Scientist: The target is 3-hydroxymyristoyl/3-hydroxydecanoyl-(acyl carrier protein) dehydratase from Owenweeksia hongkongensis.

Target sequence: MTPLVSSKNITRYIPQKAPIIMVGELMSNDENQTVSRLNIEAKNIFCTDGLFMEPGLIENIAQTAALRMGYTASQKEGNEKAPKGFIGAVSKLKVHGFPKIGDTLETTVDIKNEIFGIILIQGTSRVNGEVMAECEMKIFVEDE

Starting minibinder: DIDEAKKIFAKAKRKAKKKKFSKEDKLDLLAELFIFFSKGATEEEFIKLYLKAYNEIRQKFEKQ

Predicted complex (target, then binder):
């Protein structure tokens, strides 16, 4: 499956840089859903004892949402910059397992609601179809 | 700012020292730390503080 954005180009769409960047590729982006992939490498700052831990799982979901906003903005006429946003809330956080080094983490961000600069998303990350983490996030977007 | 970050991380450390510290307590603290981290995600000082706080929380949970 060919990504919409390869790992070499991902930094064009998000503000994070190495070693803080926690998304590898953009796989798909449509009206209600964004899918990213991340290969889990031993050098990853959130890996401990061969496992990708909770801070990485949370950051990966958040950066998938940021990737959505950056990519969507780039596809508009005039090469618009992504609006600035920040995470105002994380709720219903559950961790069911930890990816291992060598795994590919696939993360889905579903848009649940969007009202007046507040975006509610559901994030879910999986390895081989098995859910690793899930949560809701409220993203506050600055238009001005 | 960095001083506010230190206060939030100190609060997380105190919560992690409770006699009983559940998996849900750990996840709640990590979510709180994440919200703070997201405001300074590109700054090396903030990522260092986040990782330190996370490692202290994890070690406490594992030693229970």
């Amino acid at each position: 499956m060919t990504p919409l954005v390869s790992s070499k180009n991902i930094t064009r769409y998000i503000p994070q840089k190495a070693p803080i960047i926690m998304v590898g590729e953009l796989m798909s982006n449509d009206e209600n859903q964004t899918v990213s992939r991340l290969n889990i490498e031993a050098k990853n700052i959130f890996c401990t004892d061969g496992l990708f831990m909770e801070p990485g799982l949370i950051e990966n979901i958040a950066q998938t949402a940021a990737l959505r906003m950056g990519y969507t903005a780039s596809q508009k006429e005039g090469n618009e910059k992504a609006p600035k946003g920040f995470i105002g809330a994380v709720s219903k956080l559950k961790v069911h397992g930890f990816p291992k080094i060598g795994d590919t983490l696939e993360t889905t961000v579903d848009i649940k609601n969007e009202i007046f600069g507040i975006i509610l998303i559901q994030g879910t990350s999986r390895v081989n179809g098995e859910v690793m983490a899930e949560c809701e996030m409220k993203i506050f977007v600055e238009d001005e | 700012d960095i001083d506010e970050a230190k206060k939030i991380f100190a609060k997380a450390k105190r919560k992690a020292k409770k006699k009983k510290f559940s998996k849900e307590d750990k996840l709640d603290l990590l979510a709180e730390l994440f919200i703070f981290f997201s405001k300074g995600a590109t700054e090396e000082e903030f990522i260092k503080l986040y990782l330190k706080a996370y490692n202290e929380i994890r070690q406490k949970f594992e030693k229970q």

All structures and effects on binding here are computed predictions, not measurements.

What happens with Leu30→Met, Ile47→Met and Tyr50→Met in the binder?

Colleague: That candidate is predicted to bind worse. In the starting design, Leu30 on helix 2 rests against target Glu54, while Ile47 and Tyr50 on helix 3 meet target Ile20 and Pro55. With three methionines, the binder has no reliable placement. Flexible side chains may hold these surfaces less well than branched or aromatic ones. The starting design remains the parent, the one we build on.

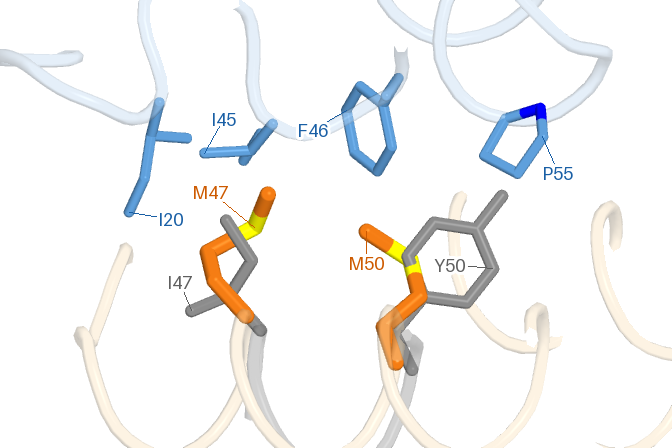
Ile47→Met and Tyr50→Met, with old side chains gray, new ones orange, and target Ile20, Ile45, Phe46 and Pro55 blue. Here and below, any dashes link polar atoms that lie close in one sampled model; the text counts only contacts that most of the models share.

Scientist: What about Leu30→Glu with Ala41→Val?

Colleague: A large predicted loss, so the parent stays. The bound arrangement is uncertain, but glutamate would put a negative charge where Leu30 touches target Glu54, and the two could repel. Binder Ala41 lies in a loop without steady target contact, though its substitution could also matter.

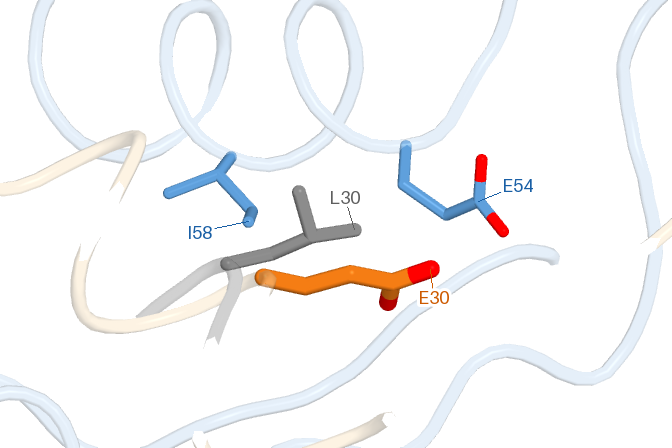
Leu30→Glu laid onto the parent's pose, beside target Glu54 and Ile58.

Scientist: And Lys26→Arg, Leu30→Phe and Tyr50→Phe?

Colleague: This is expected to be a weaker binder, and it is set aside. The parent's Lys26, on helix 2, forms a salt bridge with target Glu54. Arginine keeps that charge and Phe50 keeps a ring for target Pro55, while Phe30 adds bulk. Crowding is possible, but the new contacts are too uncertain to tell.

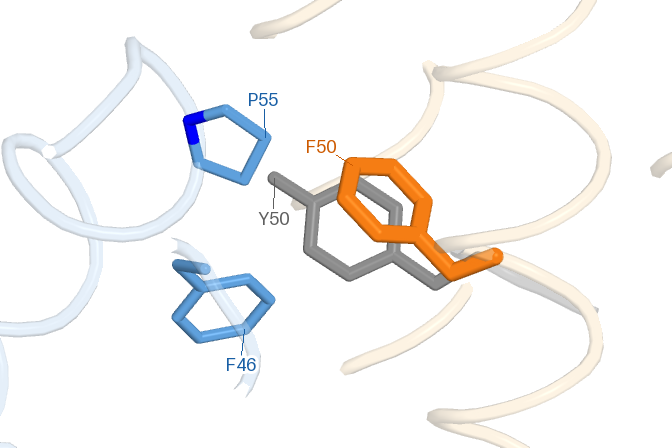
Tyr50→Phe with target Phe46 and Pro55.

Scientist: How do Lys26→Leu, Ile35→Leu and Tyr54→Met fare?

Colleague: The candidate is predicted to bind far worse than the parent, and has no dependable pose. Binder Tyr54, on helix 3, lies against target Met53, Glu54 and Pro55 and hydrogen-bonds to that glutamate. Replacing it and Lys26 removes two polar partners of target Glu54, a plausible cost. Leu35 also reshapes the side chain that meets target Ala89 and Val90.

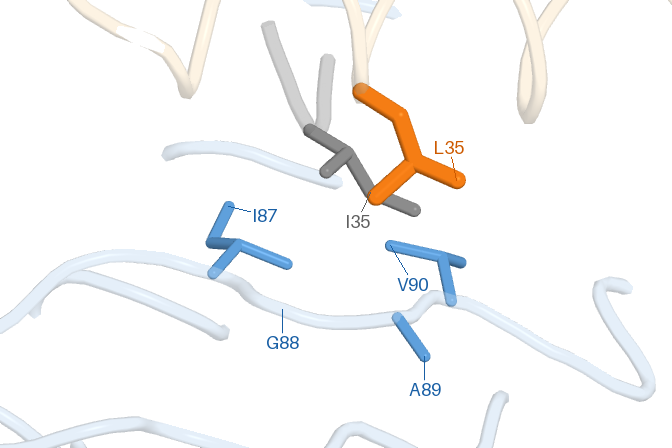
Ile35→Leu beside target Ile87, Gly88, Ala89 and Val90.

Scientist: What do Phe34→Tyr and Leu51→Asn do?

Colleague: Predicted binding is about unchanged, and neither is kept. Phe34, on helix 2, nestles among target Ile58, Glu59, Ala62, Ile87 and Val90. Tyrosine gains a hydrogen bond to Glu59 but gives up Ala62 and Val90, perhaps an even trade. On helix 3, Asn51 touches target Phe46 as leucine does, and elsewhere binder Leu27 picks up target Lys94.

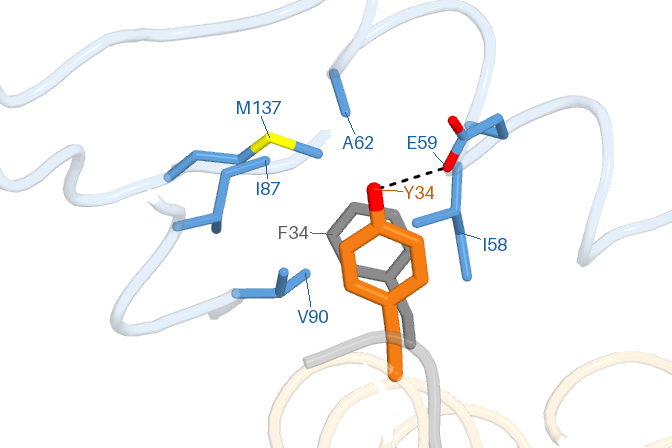
Phe34→Tyr among target Ile58, Glu59, Ala62, Ile87 and Val90.

Scientist: And Phe37→Leu, Ile47→Val and Arg58→Gln?

Colleague: No real change is predicted, so the parent stands. Binder position 37 has no steady target contact either way, and the smaller Val47 still reaches target Ile20. Binder position 58 goes from grazing target Thr48 and Met53 to grazing Glu54. Binder Ser38 gains a hydrogen bond to the backbone of target Ile87, without evident net benefit.

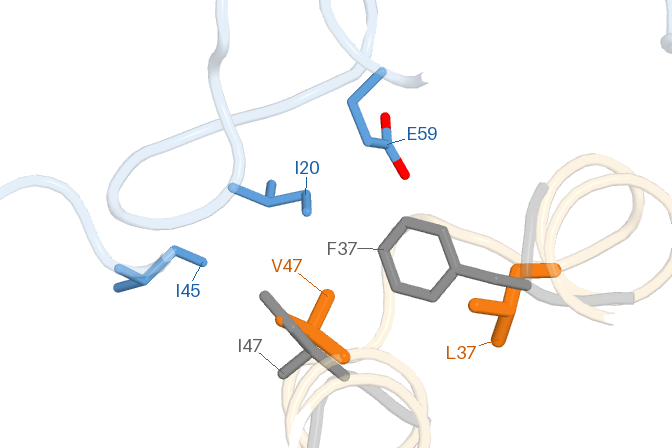
Ile47→Val and Phe37→Leu with target Ile20, Ile45 and Glu59.

Scientist: Suppose Lys23→Ile is paired with Leu30→Glu?

Colleague: That is expected to be a much weaker binder than the parent, with no clear placement. Isoleucine's side chain cannot replace the hydrogen bond from Lys23, on helix 2, to the backbone of target Val95. Glu30 again risks repelling target Glu54.

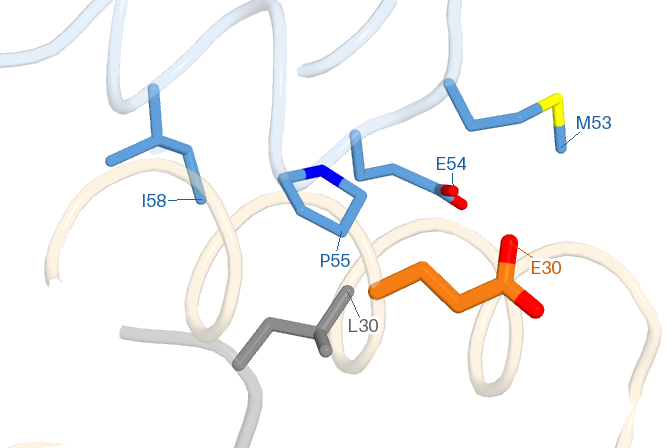
Leu30→Glu overlaid on the parent's pose, with target Met53, Glu54, Pro55 and Ile58.

Scientist: What about Leu27→Asn, Phe34→Trp and Ile35→Val?

Colleague: A large predicted gain, and this becomes the parent. All three sit on helix 2. Trp34 keeps phenylalanine's contacts with target Ile58, Glu59, Ala62, Ile87 and Val90 and adds a hydrogen bond to Glu59. Its broad ring carries an NH donor, which may suit this greasy pocket with an acidic member. Val35 adds target Gly88 to Ala89 and Val90, while Asn27 keeps target Leu93 but loses Val95. Tryptophan is an appealing explanation, but its effect isn't isolated.

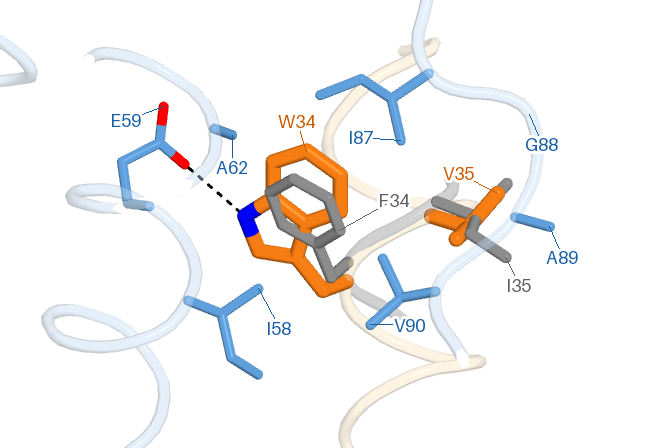
Phe34→Trp and Ile35→Val with target Ile58, Glu59, Ala62 and Ile87 through Val90.

Scientist: From there, how do Lys23→Tyr, Ala31→Val and Tyr50→Leu do?

Colleague: The candidate is predicted to bind much worse and is dropped. Tyr23 retains the backbone hydrogen bond to target Val95, but Leu50 loses target Pro55. Ala31, on helix 2, touches target Val90 and Leu93 in this parent, whereas valine reaches only Val90. Binder Trp34 also trades target Glu59, Ala62 and Ile87 for Phe46 and Pro55, suggesting that the substitutions unseat the ring.

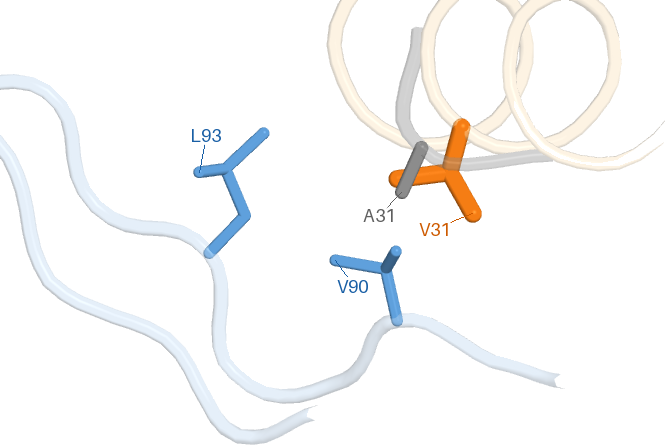
Ala31→Val beside target Val90 and Leu93.

Scientist: And Leu30→Glu, Val35→Leu and Tyr54→Val?

Colleague: The predicted loss against the parent is large, and the pose is unresolved. Target Glu54 would lose its tyrosine hydrogen bond and acquire an acidic neighbor. Leu35 may also fit poorly where valine lies against target Gly88, Ala89 and Val90.

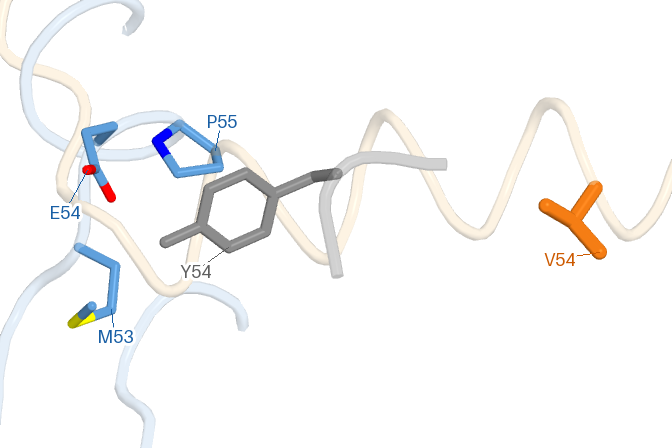
Tyr54→Val laid onto the parent's pose, with target Met53, Glu54 and Pro55.

Scientist: What comes of Ser22→Thr and Ala53→Val?

Colleague: This is expected to be a far weaker binder, so neither is kept. Binder Ser22, in a loop, and Ala53, on helix 3, have no steady target contact, yet the candidate cannot be placed reliably. The contacts don't explain this result.

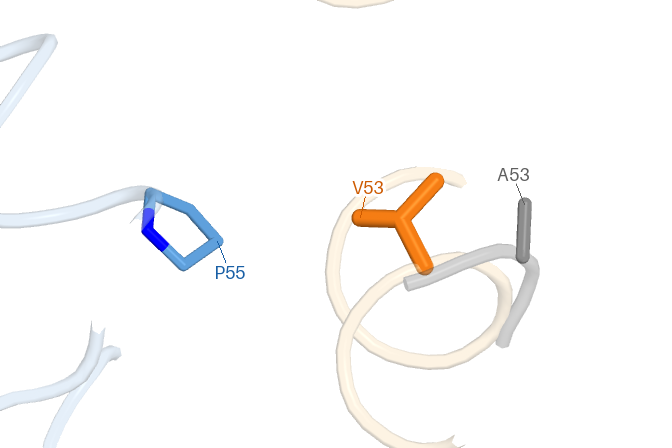
Ala53→Val with target Pro55.

Scientist: How about Val35→Ile, Phe37→Leu and Leu51→Ile?

Colleague: It is predicted to bind far worse than the parent, leaving the new contacts uncertain. In this parent Phe37, on helix 2, touches target Ile20, Val35 meets target Gly88 through Val90, and Leu51 meets target Phe46. The replacements stay hydrophobic, so shape may be the issue. An earlier candidate tolerates Ile35 with Leu37, so the surrounding sequence or Ile51 may matter.

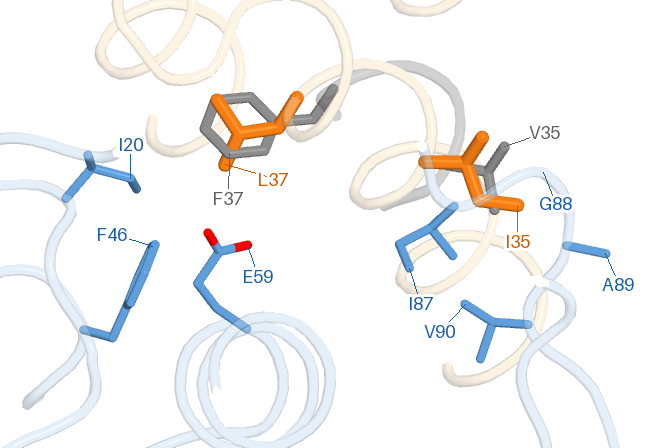
Val35→Ile and Phe37→Leu with target Ile20, Phe46, Glu59 and Ile87 through Val90.

Scientist: And Val35→Ala, Phe37→Tyr and Tyr54→Thr?

Colleague: Another large predicted loss, with no trustworthy pose, and the parent stays. Alanine offers less surface to target Gly88 through Val90, and Tyr37 could bring a hydroxyl near nonpolar target Ile20. Threonine is probably too short to reproduce the contacts of binder Tyr54.

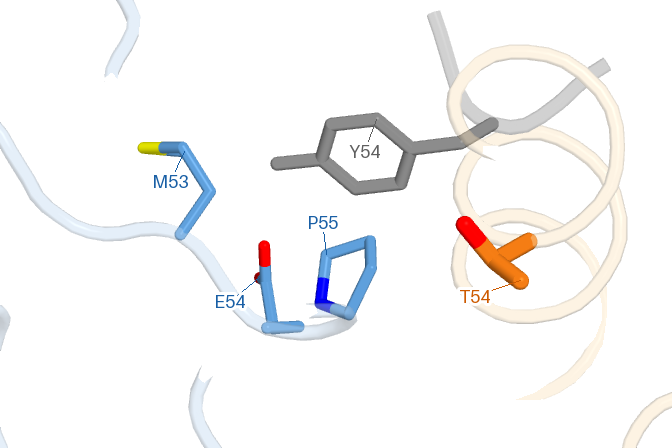
Tyr54→Thr beside target Met53, Glu54 and Pro55.

Scientist: What do Thr42→Ala and Asn55→Phe give?

Colleague: This candidate is expected to be a stronger binder and becomes the parent. Neither old residue contacts the target steadily. Now Ala42, in a loop, touches target Ile20, and Phe55, on helix 3, rests on target Thr48. Binder Arg58 also settles against target Met53. Together the substitutions seem to extend the interface with nonpolar surface.

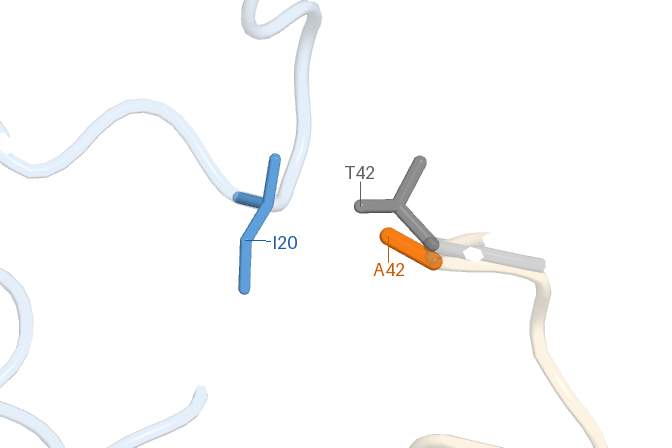
Thr42→Ala beside target Ile20.

Scientist: What about Phe37→Met with Tyr54→Leu?

Colleague: The pair is predicted to bind much worse and isn't carried forward. It removes the rings that meet target Ile20 and target Met53 through Pro55, and leucine cannot hydrogen-bond to target Glu54. The new arrangement is unclear, but hydrophobic character alone appears insufficient at one or both positions.

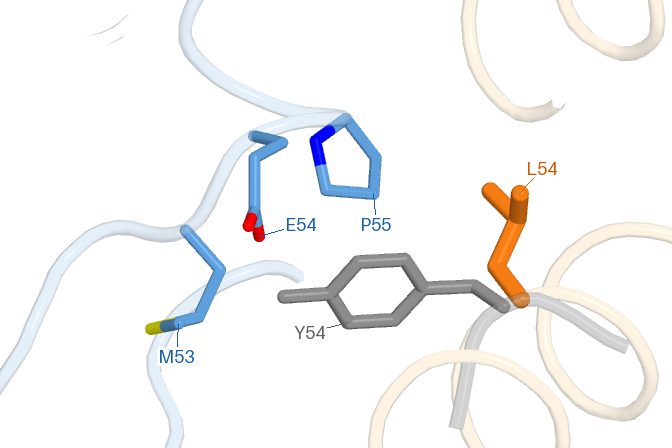
Tyr54→Leu with target Met53, Glu54 and Pro55.

Scientist: And Asn27→Phe, Tyr54→Met and Arg58→Leu?

Colleague: Relative to the parent, that is a large predicted loss, without a settled pose. Phenylalanine adds bulk where Asn27 meets target Leu93, and Leu58 has less reach toward target Met53. Losing the ring and hydroxyl of binder Tyr54 is again a suspect.

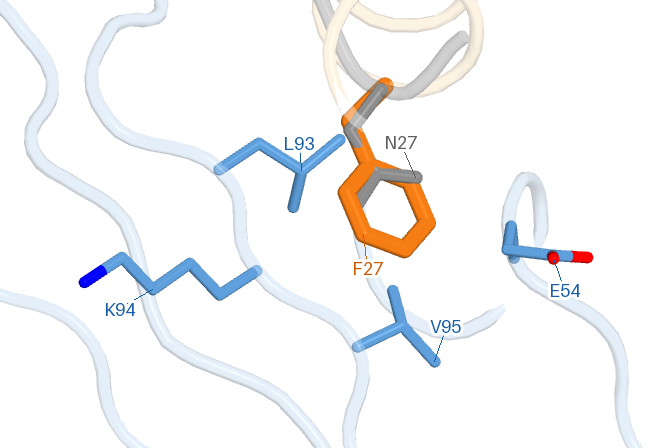
Asn27→Phe with target Glu54, Leu93, Lys94 and Val95.

Scientist: How do Ala31→Val, Tyr50→Phe and Tyr54→Phe fare?

Colleague: The result is expected to be a much weaker binder, so the parent holds. Both phenylalanines preserve the tyrosines' packing, but Phe54 loses the hydrogen bond to target Glu54, although binder Arg58 gains a salt bridge there. Val31 adds target Leu93 to Val90, while binder Val35 loses target Ala89 and Val90. Both Val31 candidates disturb nearby helix 2 contacts, so its bulk may contribute alongside the missing hydroxyl.

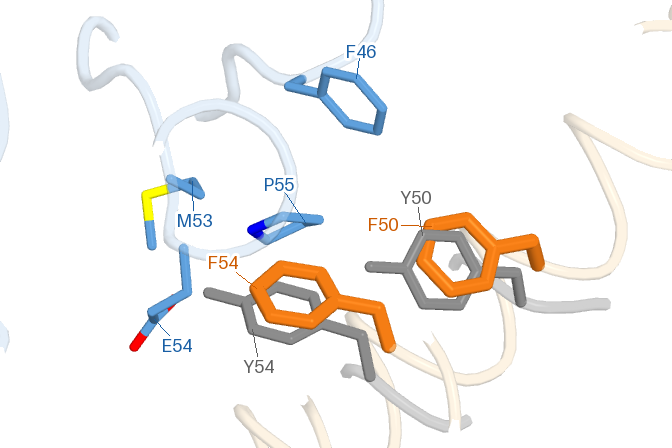
Tyr54→Phe and Tyr50→Phe with target Phe46, Met53, Glu54 and Pro55.

Scientist: What happens with Asp1→Met, Ala12→Val and Lys23→Glu?

Colleague: The candidate is predicted to bind better, and all three are kept. Binder positions 1, at the chain's start, and 12, on helix 1, have no steady target contact before or after. Glu23 only brushes target Val95, giving up lysine's hydrogen bond. Binder Arg58 gains a salt bridge with target Glu54, but so does the previous candidate, so the contacts don't fully explain the gain.

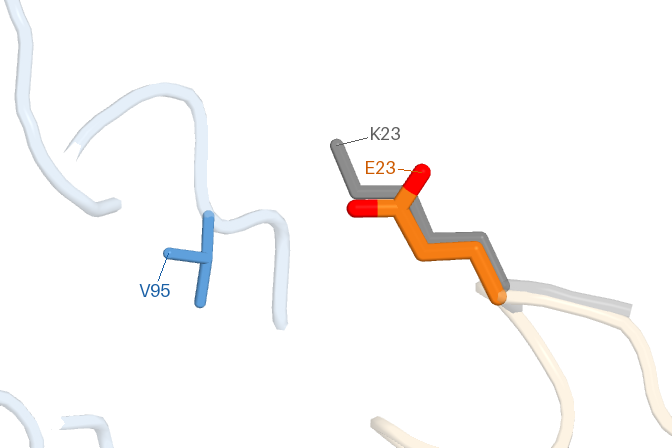
Lys23→Glu beside target Val95.

Scientist: Which design is best overall?

Colleague: That one, which is predicted to bind far better than the start. It carries Asp1→Met, Ala12→Val, Lys23→Glu, Leu27→Asn, Phe34→Trp, Ile35→Val, Thr42→Ala and Asn55→Phe.

Final sequence: MIDEAKKIFAKVKRKAKKKKFSEEDKNDLLAELWVFFSKGAAEEEFIKLYLKAYFEIRQKFEKQ

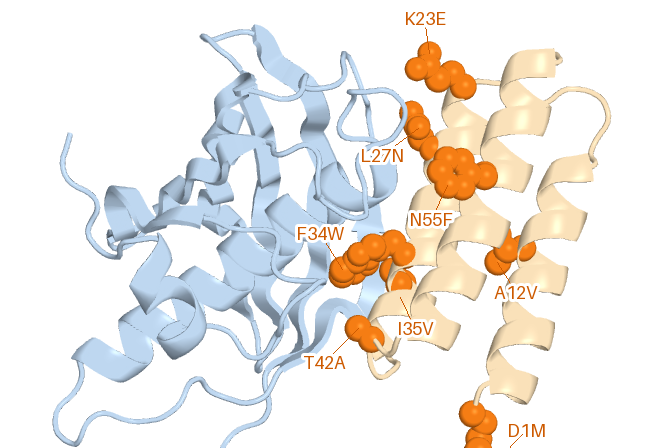
The whole final complex, with the target pale blue, the binder pale orange and side chains that differ from the start as orange spheres.

Scientist: So what does this target want from a binder?

Colleague: On helix 2, the predictions favor Trp34, filling the pocket around target Ile58, Ala62, Ile87 and Val90 and hydrogen-bonding to Glu59. Beside it, they favor a small Ala31 and a compact Val35 against target Val90.

Target Glu54 is the other focus, with binder Leu30 lying against it, Lys26 and Arg58 supplying positive charge, and Tyr54 offering a ring and a hydrogen bond. Around these, the favored binder residues are aromatic or nonpolar: Tyr50 on target Phe46 and Pro55, Leu51 on target Phe46, Phe37 and Ala42 on target Ile20, and Phe55 on target Thr48.

The predictions argue against glutamate at binder position 30, valine at 31, leucine at 35 and replacing Tyr54. Every candidate with one of those changes shows a large predicted loss, although the substitutions always come in groups, so each position's share remains an inference.